# Antibody substitutions at the surface of ThiS

The target is ThiS, a small sulfur carrier protein, here from the Natrialbaceae. An antibody Fv meets it at a site made mostly of loops, with a short stretch of strand and the end of the chain shown.

Target sequence: MQVTCELYGPLREAAGGKSHDREVDADATVGDVFKSLADESPELEQLLFDDDGFSESVTVMQNGRNVVFEDGPETPVADGDVLAASPPAEGG

Starting design: VH: QITLKESGPTLVKPTQTLTLTCTVSGFSLTEYQVNWIRQPPGKALEWLGVINTKGNTHYNAAFMSRLTITKDNSKNQVVLTMNNMDPVDTATYYCARMGAPGEPFAMDYWGQGTLVTVSS VL: DIQMTQSPSSLSASVGDRVTITCKASQDVSKDVAWYQQKPGKAPKLLIYDASSRFTGVPDRFSGSGYGTDFTFTISSLQPEDIATYFCQQLFYAPATFGQGTKLEIK

This is the structural model for those sequences.
């Protein structure tokens, strides 16, 4: 199945672009998709992840919903999903 | 009937550890996330953190060095632990449920709250 | 963190008045805004979610609108039981920050 990853701010720069299409397995999670992107960029891996999941400094979305309020990195993906990652909000 | 109820000590001395228990009824902790929120007297609500259906947590960075949220699905209990309490941590502490996928994306049911006073 | 700024901080109104409260997000939060009612000594109650949807059992005099950064909550005809503090909350980012509240009093 295919998903689209959108990256913003420093994440966009580290990934070499805003939008990335990925072919993924039927049982893939949001975490798996971002790991596959991060395997291509050490800087992106450092920005996206800490020891146990997504960095608390980034916001990760599935179809406009923050995965913090879903299953986090373990959130299942579906065909045609739009995933997004952005830096933390600044300046209130 | 969906209910949440916070319980624990109402008075804590500075430097002590606060432990609060949220007991839930009418829904399963395997199906719904639970958030902790506090409200200092006369001030805005502060979101503390969430524990998801799989037991993973996300904390507000302002509190994460001293905050732990755990749960026991079989006991219908979510536990807040906050270390090194200070008088500025005096607040009413609430637990609240988040609507599941396909339900309202908001904290749809809240406990009554418990006032915790931090004083010598 | 996202700052949610409510206006006004307090207001006085008469029974039957139209009441409007605004909430401004410091960044785009899409439609992920909820509105709560809190009476003294009580927990907040959910009124509005997704900026404009009423929660179950909420009277239709309560409404909300907005997208992005500018959100509005309206009571079309104030009732005596509506005297409370009203809070917005964004749920697009974590922490899921609240507005400072609007205290609504009767004249």
């Amino acid at each position: 199945m295919q998903v689209t990853c959108e990256l913003y701010g420093p994440l966009r720069e580290a990934a070499g672009g805003k939008s990335h299409d990925r072919e993924v397995d039927a049982d893939a999670t949001v975490g798996d998709v971002f790991k596959s992107l991060a395997d291509e960029s050490p800087e992106l891996e450092q920005l996206l992840f800490d020891d146990d999941g997504f960095s608390e400094s980034v916001t990760v979305m599935q179809n406009g919903r923050n995965v913090v309020f879903e299953d986090g990195p373990e959130t299942p993906v579906a065909d045609g999903d739009v995933l997004a990652a952005s830096p933390p909000a600044e300046g209130g | 009937q969906i209910t949440l109820k916070e319980s624990g000590p109402t008075l804590v001395k500075p430097t002590q550890t606060l432990t609060l228990t949220c007991t839930v009824s009418g829904f399963s902790l395997t199906e719904y996330q639970v958030n902790w929120i506090r409200q200092p007297p006369g001030k805005a609500l502060e979101w503390l953190g969430v524990i998801n259906t799989k037991g993973n947590t996300h904390y507000n960075a302002a509190f994460m060095s001293r905050l732990t949220i755990t749960k026991d699905n079989s006991k219908n209990q979510v536990v807040l632990t906050m270390n090194n309490m200070d008088p500025v941590d005096t607040a009413t502490y609430y637990c609240a449920r988040m609507g599941a996928p396909g339900e309202p994306f908001a904290m749809d049911y809240w406990g009554q709250g418990t006032l915790v006073t931090v004083s010598s | 963190d996202i700052q949610m700024t409510q206006s006004p901080s307090s207001l006085s109104a008469s029974v039957g008045d139209r009441v409007t409260i605004t909430c401004k997000a410091s960044q785009d939060v899409s439609k992920d805004v909820a509105w709560y009612q809190q009476k003294p000594g009580k927990a907040p109650k959910l009124l509005i979610y997704d900026a404009s949807s009423r929660f179950t059992g909420v009277p239709d005099r309560f409404s909300g609108s907005g997208y992005g950064t500018d959100f509005t909550f309206t009571i079309s005809s104030l009732q005596p039981e509506d005297i409370a503090t009203y809070f917005c909350q964004q749920l697009f980012y974590a922490p899921a920050t609240f507005g400072q509240g609007t205290k609504l009093e009767i004249k």

Numbering is sequential along each chain. On the target, the site centres on a loop from Gly64 to Glu74, where hydrophobic Val68 and Phe69 lie between positive Arg65 and acidic Glu70, Asp71 and Glu74. Glu56, the strand residues Thr59 and Met61, and the tail from Ala89 to Gly92 complete it.

All structures and effects here are predictions from a structural model, plausible but not verified by measurement. Each candidate makes one substitution in the best design so far and is compared with that design.

## Candidate 1: heavy His58Trp

Heavy His58, in CDR-H2, rests against target Val68. What happens with the larger ring system of tryptophan?

Result: The modelled interaction gets weaker, so histidine stays. Tryptophan still meets Val68, and heavy Asn52 gains a hydrogen bond to the backbone of target Glu70. These contacts do not explain the decline.

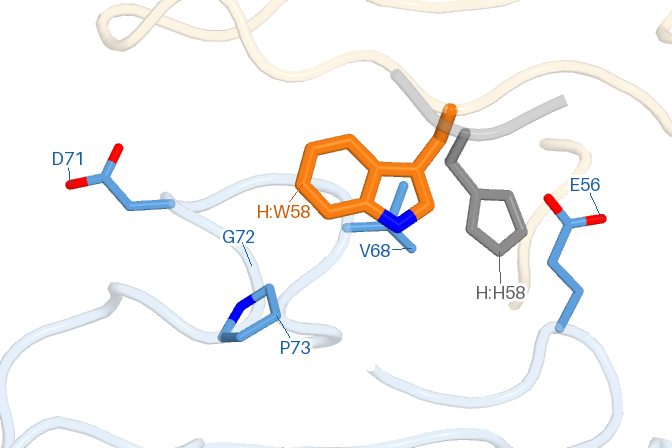
Heavy His58Trp, with the old side chain gray, the new one orange, and target Glu56, Val68, Asp71, Gly72 and Pro73 blue. Each close-up shows one of several predicted models, with close polar atoms joined by dashes; a bond that most other predictions lack is treated as absent in the text.

## Candidate 2: heavy Asn52Ile

In CDR-H2, heavy Asn52 only grazes target Glu70, Asp71 and Gly72. How does hydrophobic isoleucine fare here?

Result: It is expected to hurt badly and is dropped. Isoleucine presses against Asp71, and light Asp32 and Asp50 form salt bridges with target Arg65. However, positive light Lys31 comes near that arginine, and hydrogen bonds vanish from heavy Gln33 to the target Val68 backbone and from heavy Asn56 to target Glu74. A side chain that branches beside the backbone may unsettle the fit against this loop.

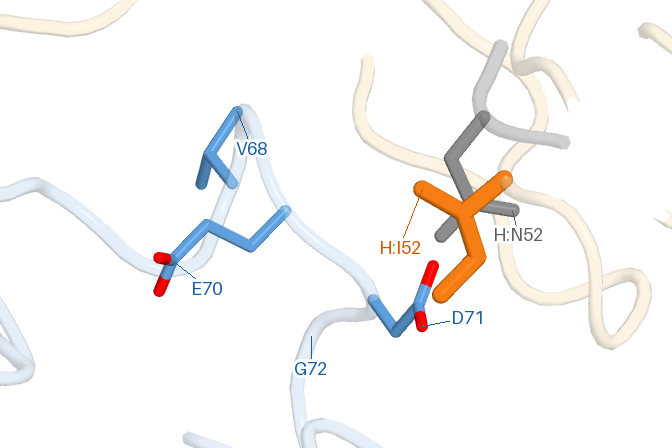
Heavy Asn52Ile beside target Val68, Glu70, Asp71 and Gly72.

## Candidate 3: light Phe92His

Light Phe92, in CDR-L3, lies against target Met61, while its backbone hydrogen-bonds to target Asn66. What does a smaller, polar ring do?

Result: Histidine is expected to help and is carried forward. Both contacts persist, so they offer no clear explanation. Possibly histidine covers Met61 while suiting the polar surroundings better.

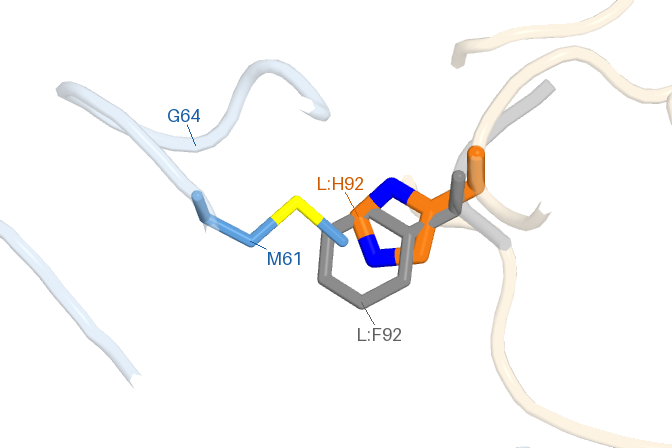
Light Phe92His with target Met61 and Gly64.

## Candidate 4: light Tyr93Trp

Next along CDR-L3, light Tyr93 leans on target Thr59 and Ala89. Does a broader aromatic side chain change anything?

Result: The modelled interaction stays about the same, and tyrosine remains. Tryptophan keeps both contacts and reaches target Pro88, while heavy-chain contacts shift around target Glu70 and Asp71. Tyrosine probably already supplies the packing that matters.

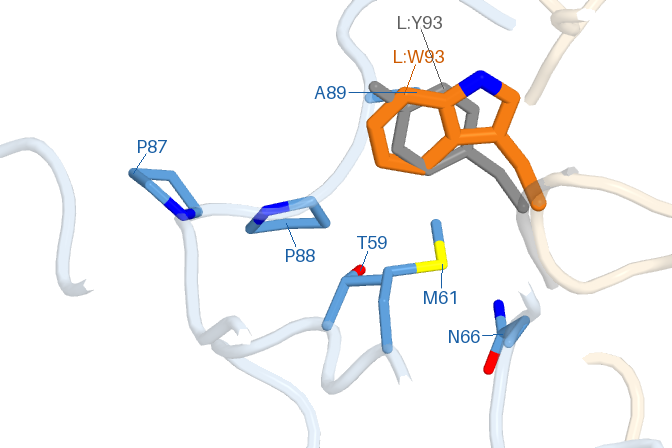
Light Tyr93Trp near target Thr59, Met61, Asn66, Pro88 and Ala89.

## Candidate 5: light Tyr93Met

What if flexible methionine replaces the light Tyr93 ring that sits against target Thr59 and Ala89?

Result: This substitution is expected to hurt and is set aside. Methionine merely brushes target Thr59, Asn66 and Phe69, and light Ile2 and Gln27 also stop packing against Ala89. Looser contact with Thr59 is a plausible cause, apparently outweighing new heavy-chain contacts with target Glu70 and Asp71.

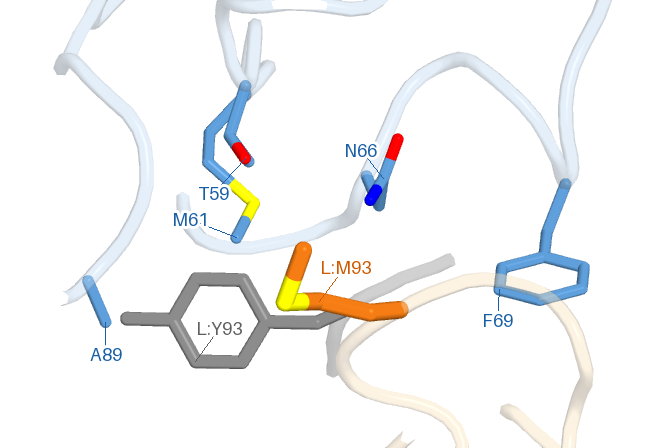
Light Tyr93Met with target Thr59, Asn66, Phe69 and Ala89.

## Candidate 6: heavy Asn56Tyr

Heavy Asn56, in CDR-H2, hydrogen-bonds to target Glu74. How does tyrosine compare?

Result: Little change is expected, so asparagine stays. The ring lies against Glu74 in place of the hydrogen bond. Heavy Asn52 and Thr53 gain hydrogen bonds with target Asp71, while heavy Met98 loses its contact with target Phe69. The gains and losses may cancel.

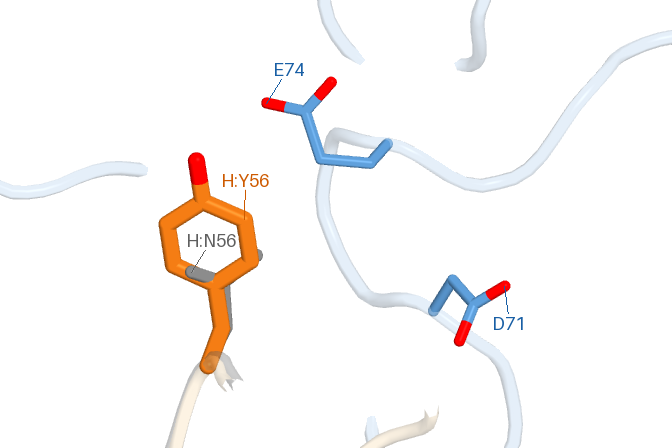
Heavy Asn56Tyr beside target Asp71 and Glu74.

## Candidate 7: heavy His58Phe

Heavy His58 offers a polar ring to target Val68. What follows from making that ring nonpolar?

Result: The modelled interaction is essentially unchanged, and histidine is retained. Phenylalanine meets Val68 too, suggesting that this contact does not depend on histidine's nitrogens.

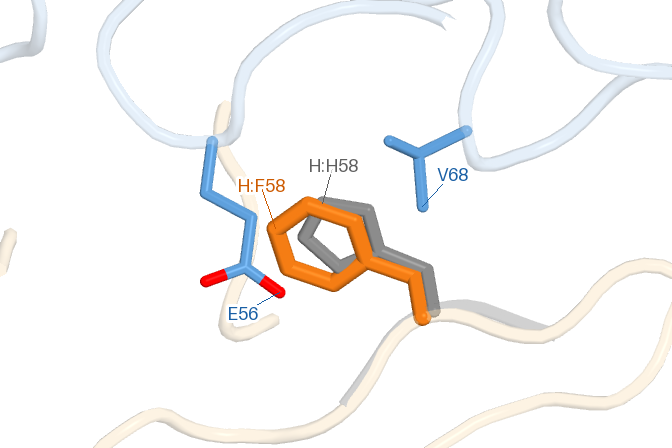
Heavy His58Phe with target Glu56 and Val68.

## Candidate 8: light Tyr93His

How does histidine behave where light Tyr93 covers target Thr59 and Ala89?

Result: The modelled interaction weakens, so tyrosine stays. Histidine still rests on Ala89 but trades the packing against Thr59 for a hydrogen bond. This suggests that nonpolar contact with the threonine is worth more than a bond to it.

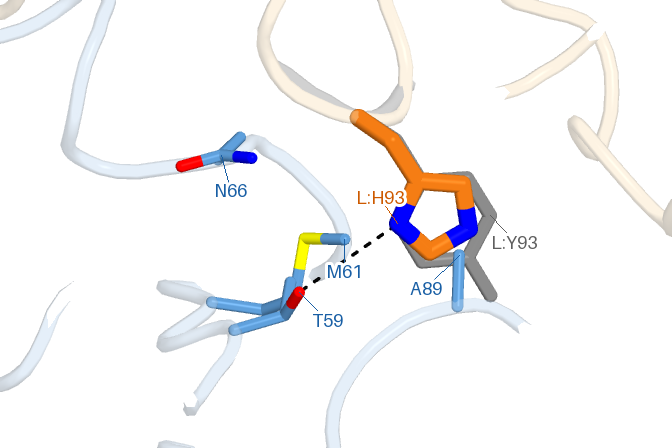
Light Tyr93His near target Thr59, Met61, Asn66 and Ala89.

## Candidate 9: heavy Phe105Tyr

Heavy Phe105, in CDR-H3, nestles against target Arg65 and Phe69. What is the effect of adding a hydroxyl to its ring?

Result: The modelled interaction gets stronger, and Tyr105 joins light His92 in the best design so far. Tyrosine preserves the packing and adds a hydrogen bond to the backbone of target Asn66. The backbones of heavy Thr53 and Glu103 also gain hydrogen bonds to target Asp71 and Arg65, respectively, though heavy Met64 loses contact with target Glu56. The hydroxyl probably anchors an already well-placed ring.

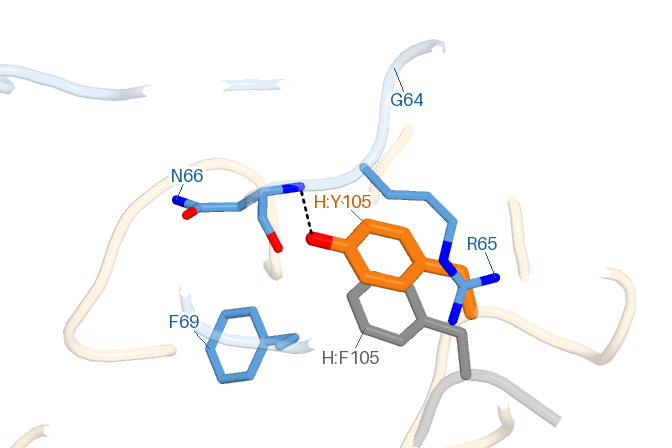
Heavy Phe105Tyr with target Gly64, Arg65, Asn66 and Phe69.

## Candidate 10: heavy Ala100Glu

Heavy Ala100, also in CDR-H3, makes only glancing contact with target Arg65. What does a negative charge do here?

Result: Glutamate is expected to hurt and is not kept. It too only skims Arg65, forming no salt bridge. Light Asp1 gains packing against target Gly92, but heavy Gln33 loses its hydrogen bond to the target Val68 backbone. That loss, or a charge left without a partner, may account for the decline.

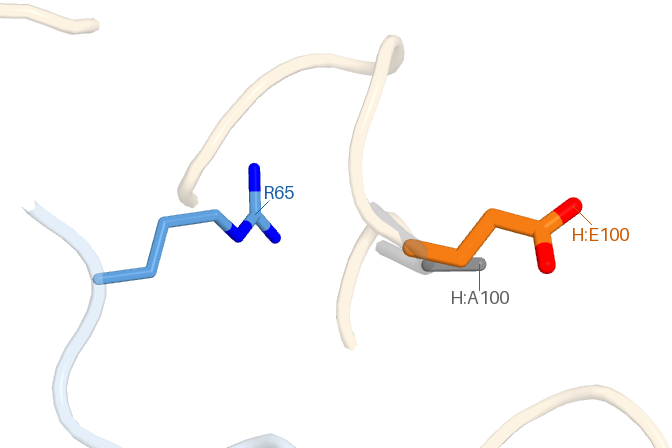
Heavy Ala100Glu beside target Arg65.

## Candidate 11: heavy Tyr105Asp

Heavy Tyr105 lies against target Arg65 and Phe69 and bonds to the Asn66 backbone. What happens when a short acid replaces it?

Result: The modelled interaction gets far weaker, and tyrosine stays. The complex cannot be placed reliably, so no new contacts can be described. A charge opposite to Arg65 is presumably no substitute for the ring and its hydrogen bond.

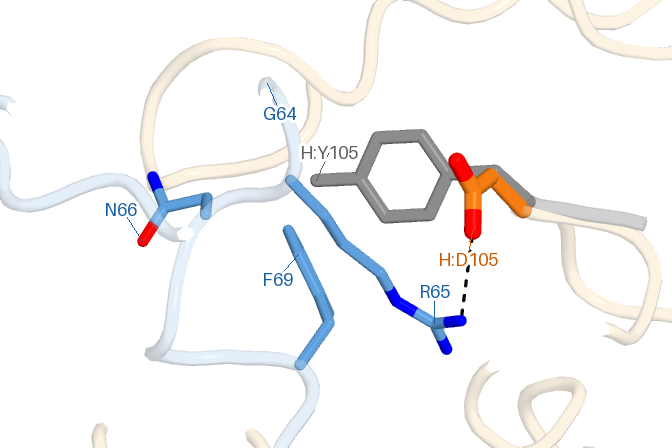
Heavy Tyr105Asp with target Gly64, Arg65, Asn66 and Phe69.

## Candidate 12: light Tyr93Asp

Light Tyr93 presents an uncharged ring to target Thr59 and Ala89. How does aspartate fare in its place?

Result: It is expected to hurt severely and is discarded. Aspartate hydrogen-bonds to target Asn66 but gives up both packing contacts, and light Gln27 loses its bond to the target Glu90 backbone. The acid is probably too short and too polar to cover Thr59.

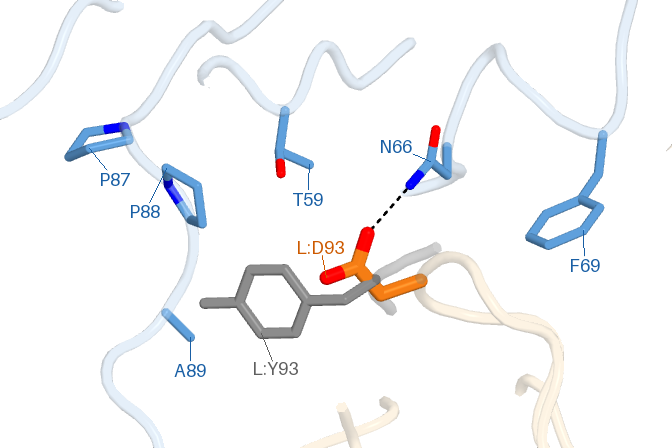
Light Tyr93Asp near target Thr59, Asn66, Phe69 and Ala89.

## Candidate 13: heavy Asn52Trp

In the best design so far, heavy Asn52 rests against target Asp71. What comes of putting tryptophan there?

Result: The substitution is expected to help and is carried forward. Tryptophan spreads across target Val68, Asp71, Gly72 and Pro73 and hydrogen-bonds to the Val68 backbone. Its flat surface and ring NH, both absent from isoleucine, likely explain the difference between them.

Elsewhere, heavy Trp47 reaches Val68 and light Asp32 forms a salt bridge with target Arg65. These gains come with light Lys31 approaching that arginine, and with lost contacts from heavy Lys54, Asn56 and Gly99 to target Asp71, Glu74 and Arg65, respectively.

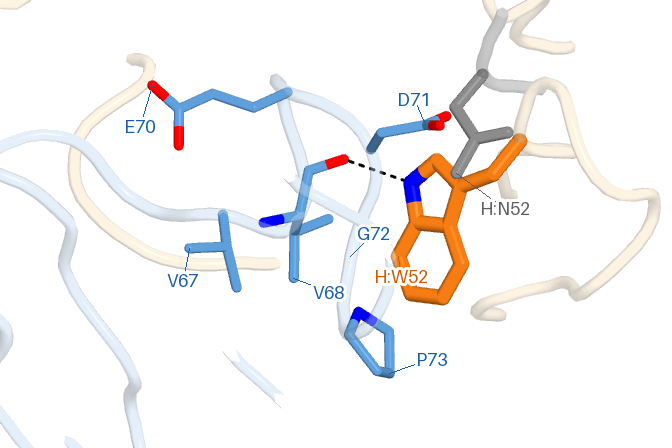
Heavy Asn52Trp with target Val68, Glu70, Asp71, Gly72 and Pro73.

## Candidate 14: heavy His58Arg

Heavy His58 still touches target Val68. How does a long, positive side chain compare?

Result: Arginine is expected neither to help nor to hurt, so histidine remains. It keeps the Val68 contact and reaches target Glu56 without forming a salt bridge, while light Ala94 loses contact with target Phe69. The extra reach seems to bring no net benefit.

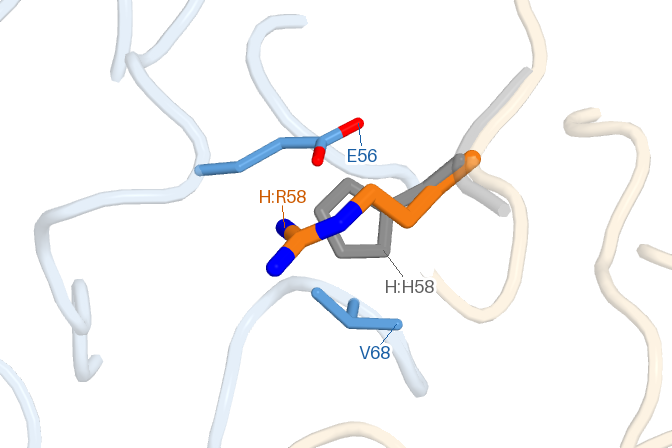
Heavy His58Arg beside target Glu56 and Val68.

## Candidate 15: light Tyr93Leu

What happens if aliphatic leucine takes the place of light Tyr93 against target Thr59 and Ala89?

Result: The modelled interaction holds roughly steady, and tyrosine is retained. Leucine sits against Thr59 but not Ala89, and light Ala94 loses contact with target Phe69. Packing against Thr59 thus looks like the deciding feature: tyrosine, tryptophan and leucine provide it, whereas methionine, histidine and aspartate do not.

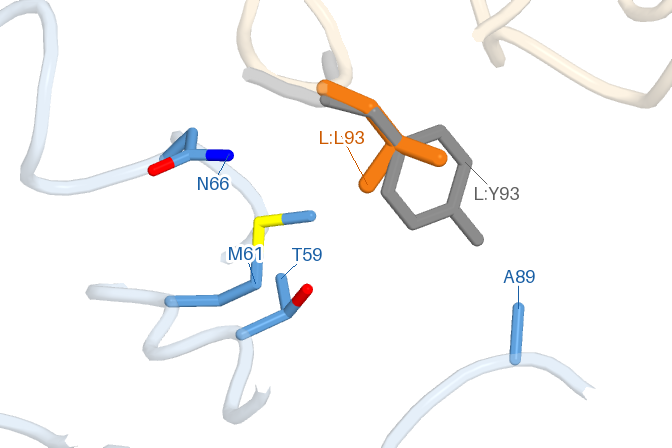
Light Tyr93Leu with target Thr59, Met61, Asn66 and Ala89.

## Candidate 16: light Gln27Asn

Light Gln27, in CDR-L1, lies along target Ala89 and Glu90 and hydrogen-bonds to the Glu90 backbone. Does shortening it by one carbon matter?

Result: No appreciable change is expected, and glutamine stays. Asparagine scarcely reaches either residue, which suggests that these contacts with the target's tail contribute little.

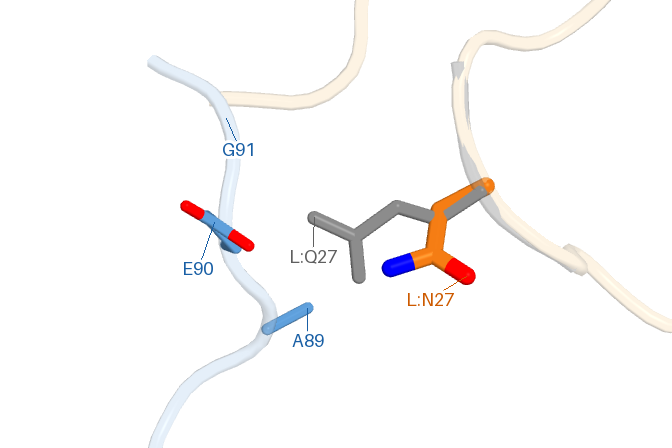
Light Gln27Asn near target Ala89, Glu90 and Gly91.

## Light Phe92His, heavy Phe105Tyr and heavy Asn52Trp together

The best design overall is candidate 13, which carries these three substitutions. Its modelled interaction is far stronger than that of the starting design, and its interface is predicted with confidence.

Final design: VH: QITLKESGPTLVKPTQTLTLTCTVSGFSLTEYQVNWIRQPPGKALEWLGVIWTKGNTHYNAAFMSRLTITKDNSKNQVVLTMNNMDPVDTATYYCARMGAPGEPYAMDYWGQGTLVTVSS VL: DIQMTQSPSSLSASVGDRVTITCKASQDVSKDVAWYQQKPGKAPKLLIYDASSRFTGVPDRFSGSGYGTDFTFTISSLQPEDIATYFCQQLHYAPATFGQGTKLEIK

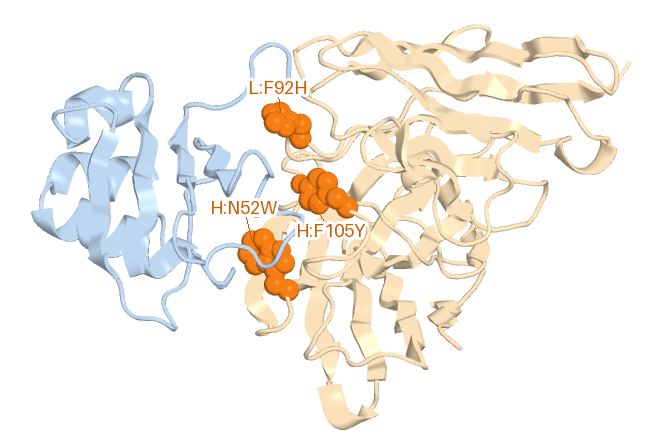
The whole final complex, with the target pale blue, the binder pale orange, and light His92, heavy Trp52 and heavy Tyr105 as orange spheres.

## What this target wants from a binder

The predictions favor enclosing target Val68 and Phe69 with largely nonpolar surfaces, supplied here by heavy Trp47, His58 and Met98 and light Leu91, Ala94 and Ala96. They especially favor rings that both cover this loop and hydrogen-bond to its backbone: tryptophan at heavy 52 and tyrosine at heavy 105. Heavy Gln33 and Thr53 add hydrogen bonds to the loop, and light Asp32 and Asp50 pair with target Arg65, though no candidate tests these residues directly.

Along the target strand, the predictions prefer histidine to phenylalanine at light 92, and at light 93 a side chain that sits firmly against Thr59, such as tyrosine, tryptophan or leucine. There is latitude for tyrosine at heavy 56, phenylalanine or arginine at heavy 58, and asparagine at light 27.

The choices expected to hurt most are aspartate at heavy 105 or light 93 and isoleucine at heavy 52. The predictions also disfavor tryptophan at heavy 58, methionine or histidine at light 93, and glutamate at heavy 100, despite its nearness to target Arg65.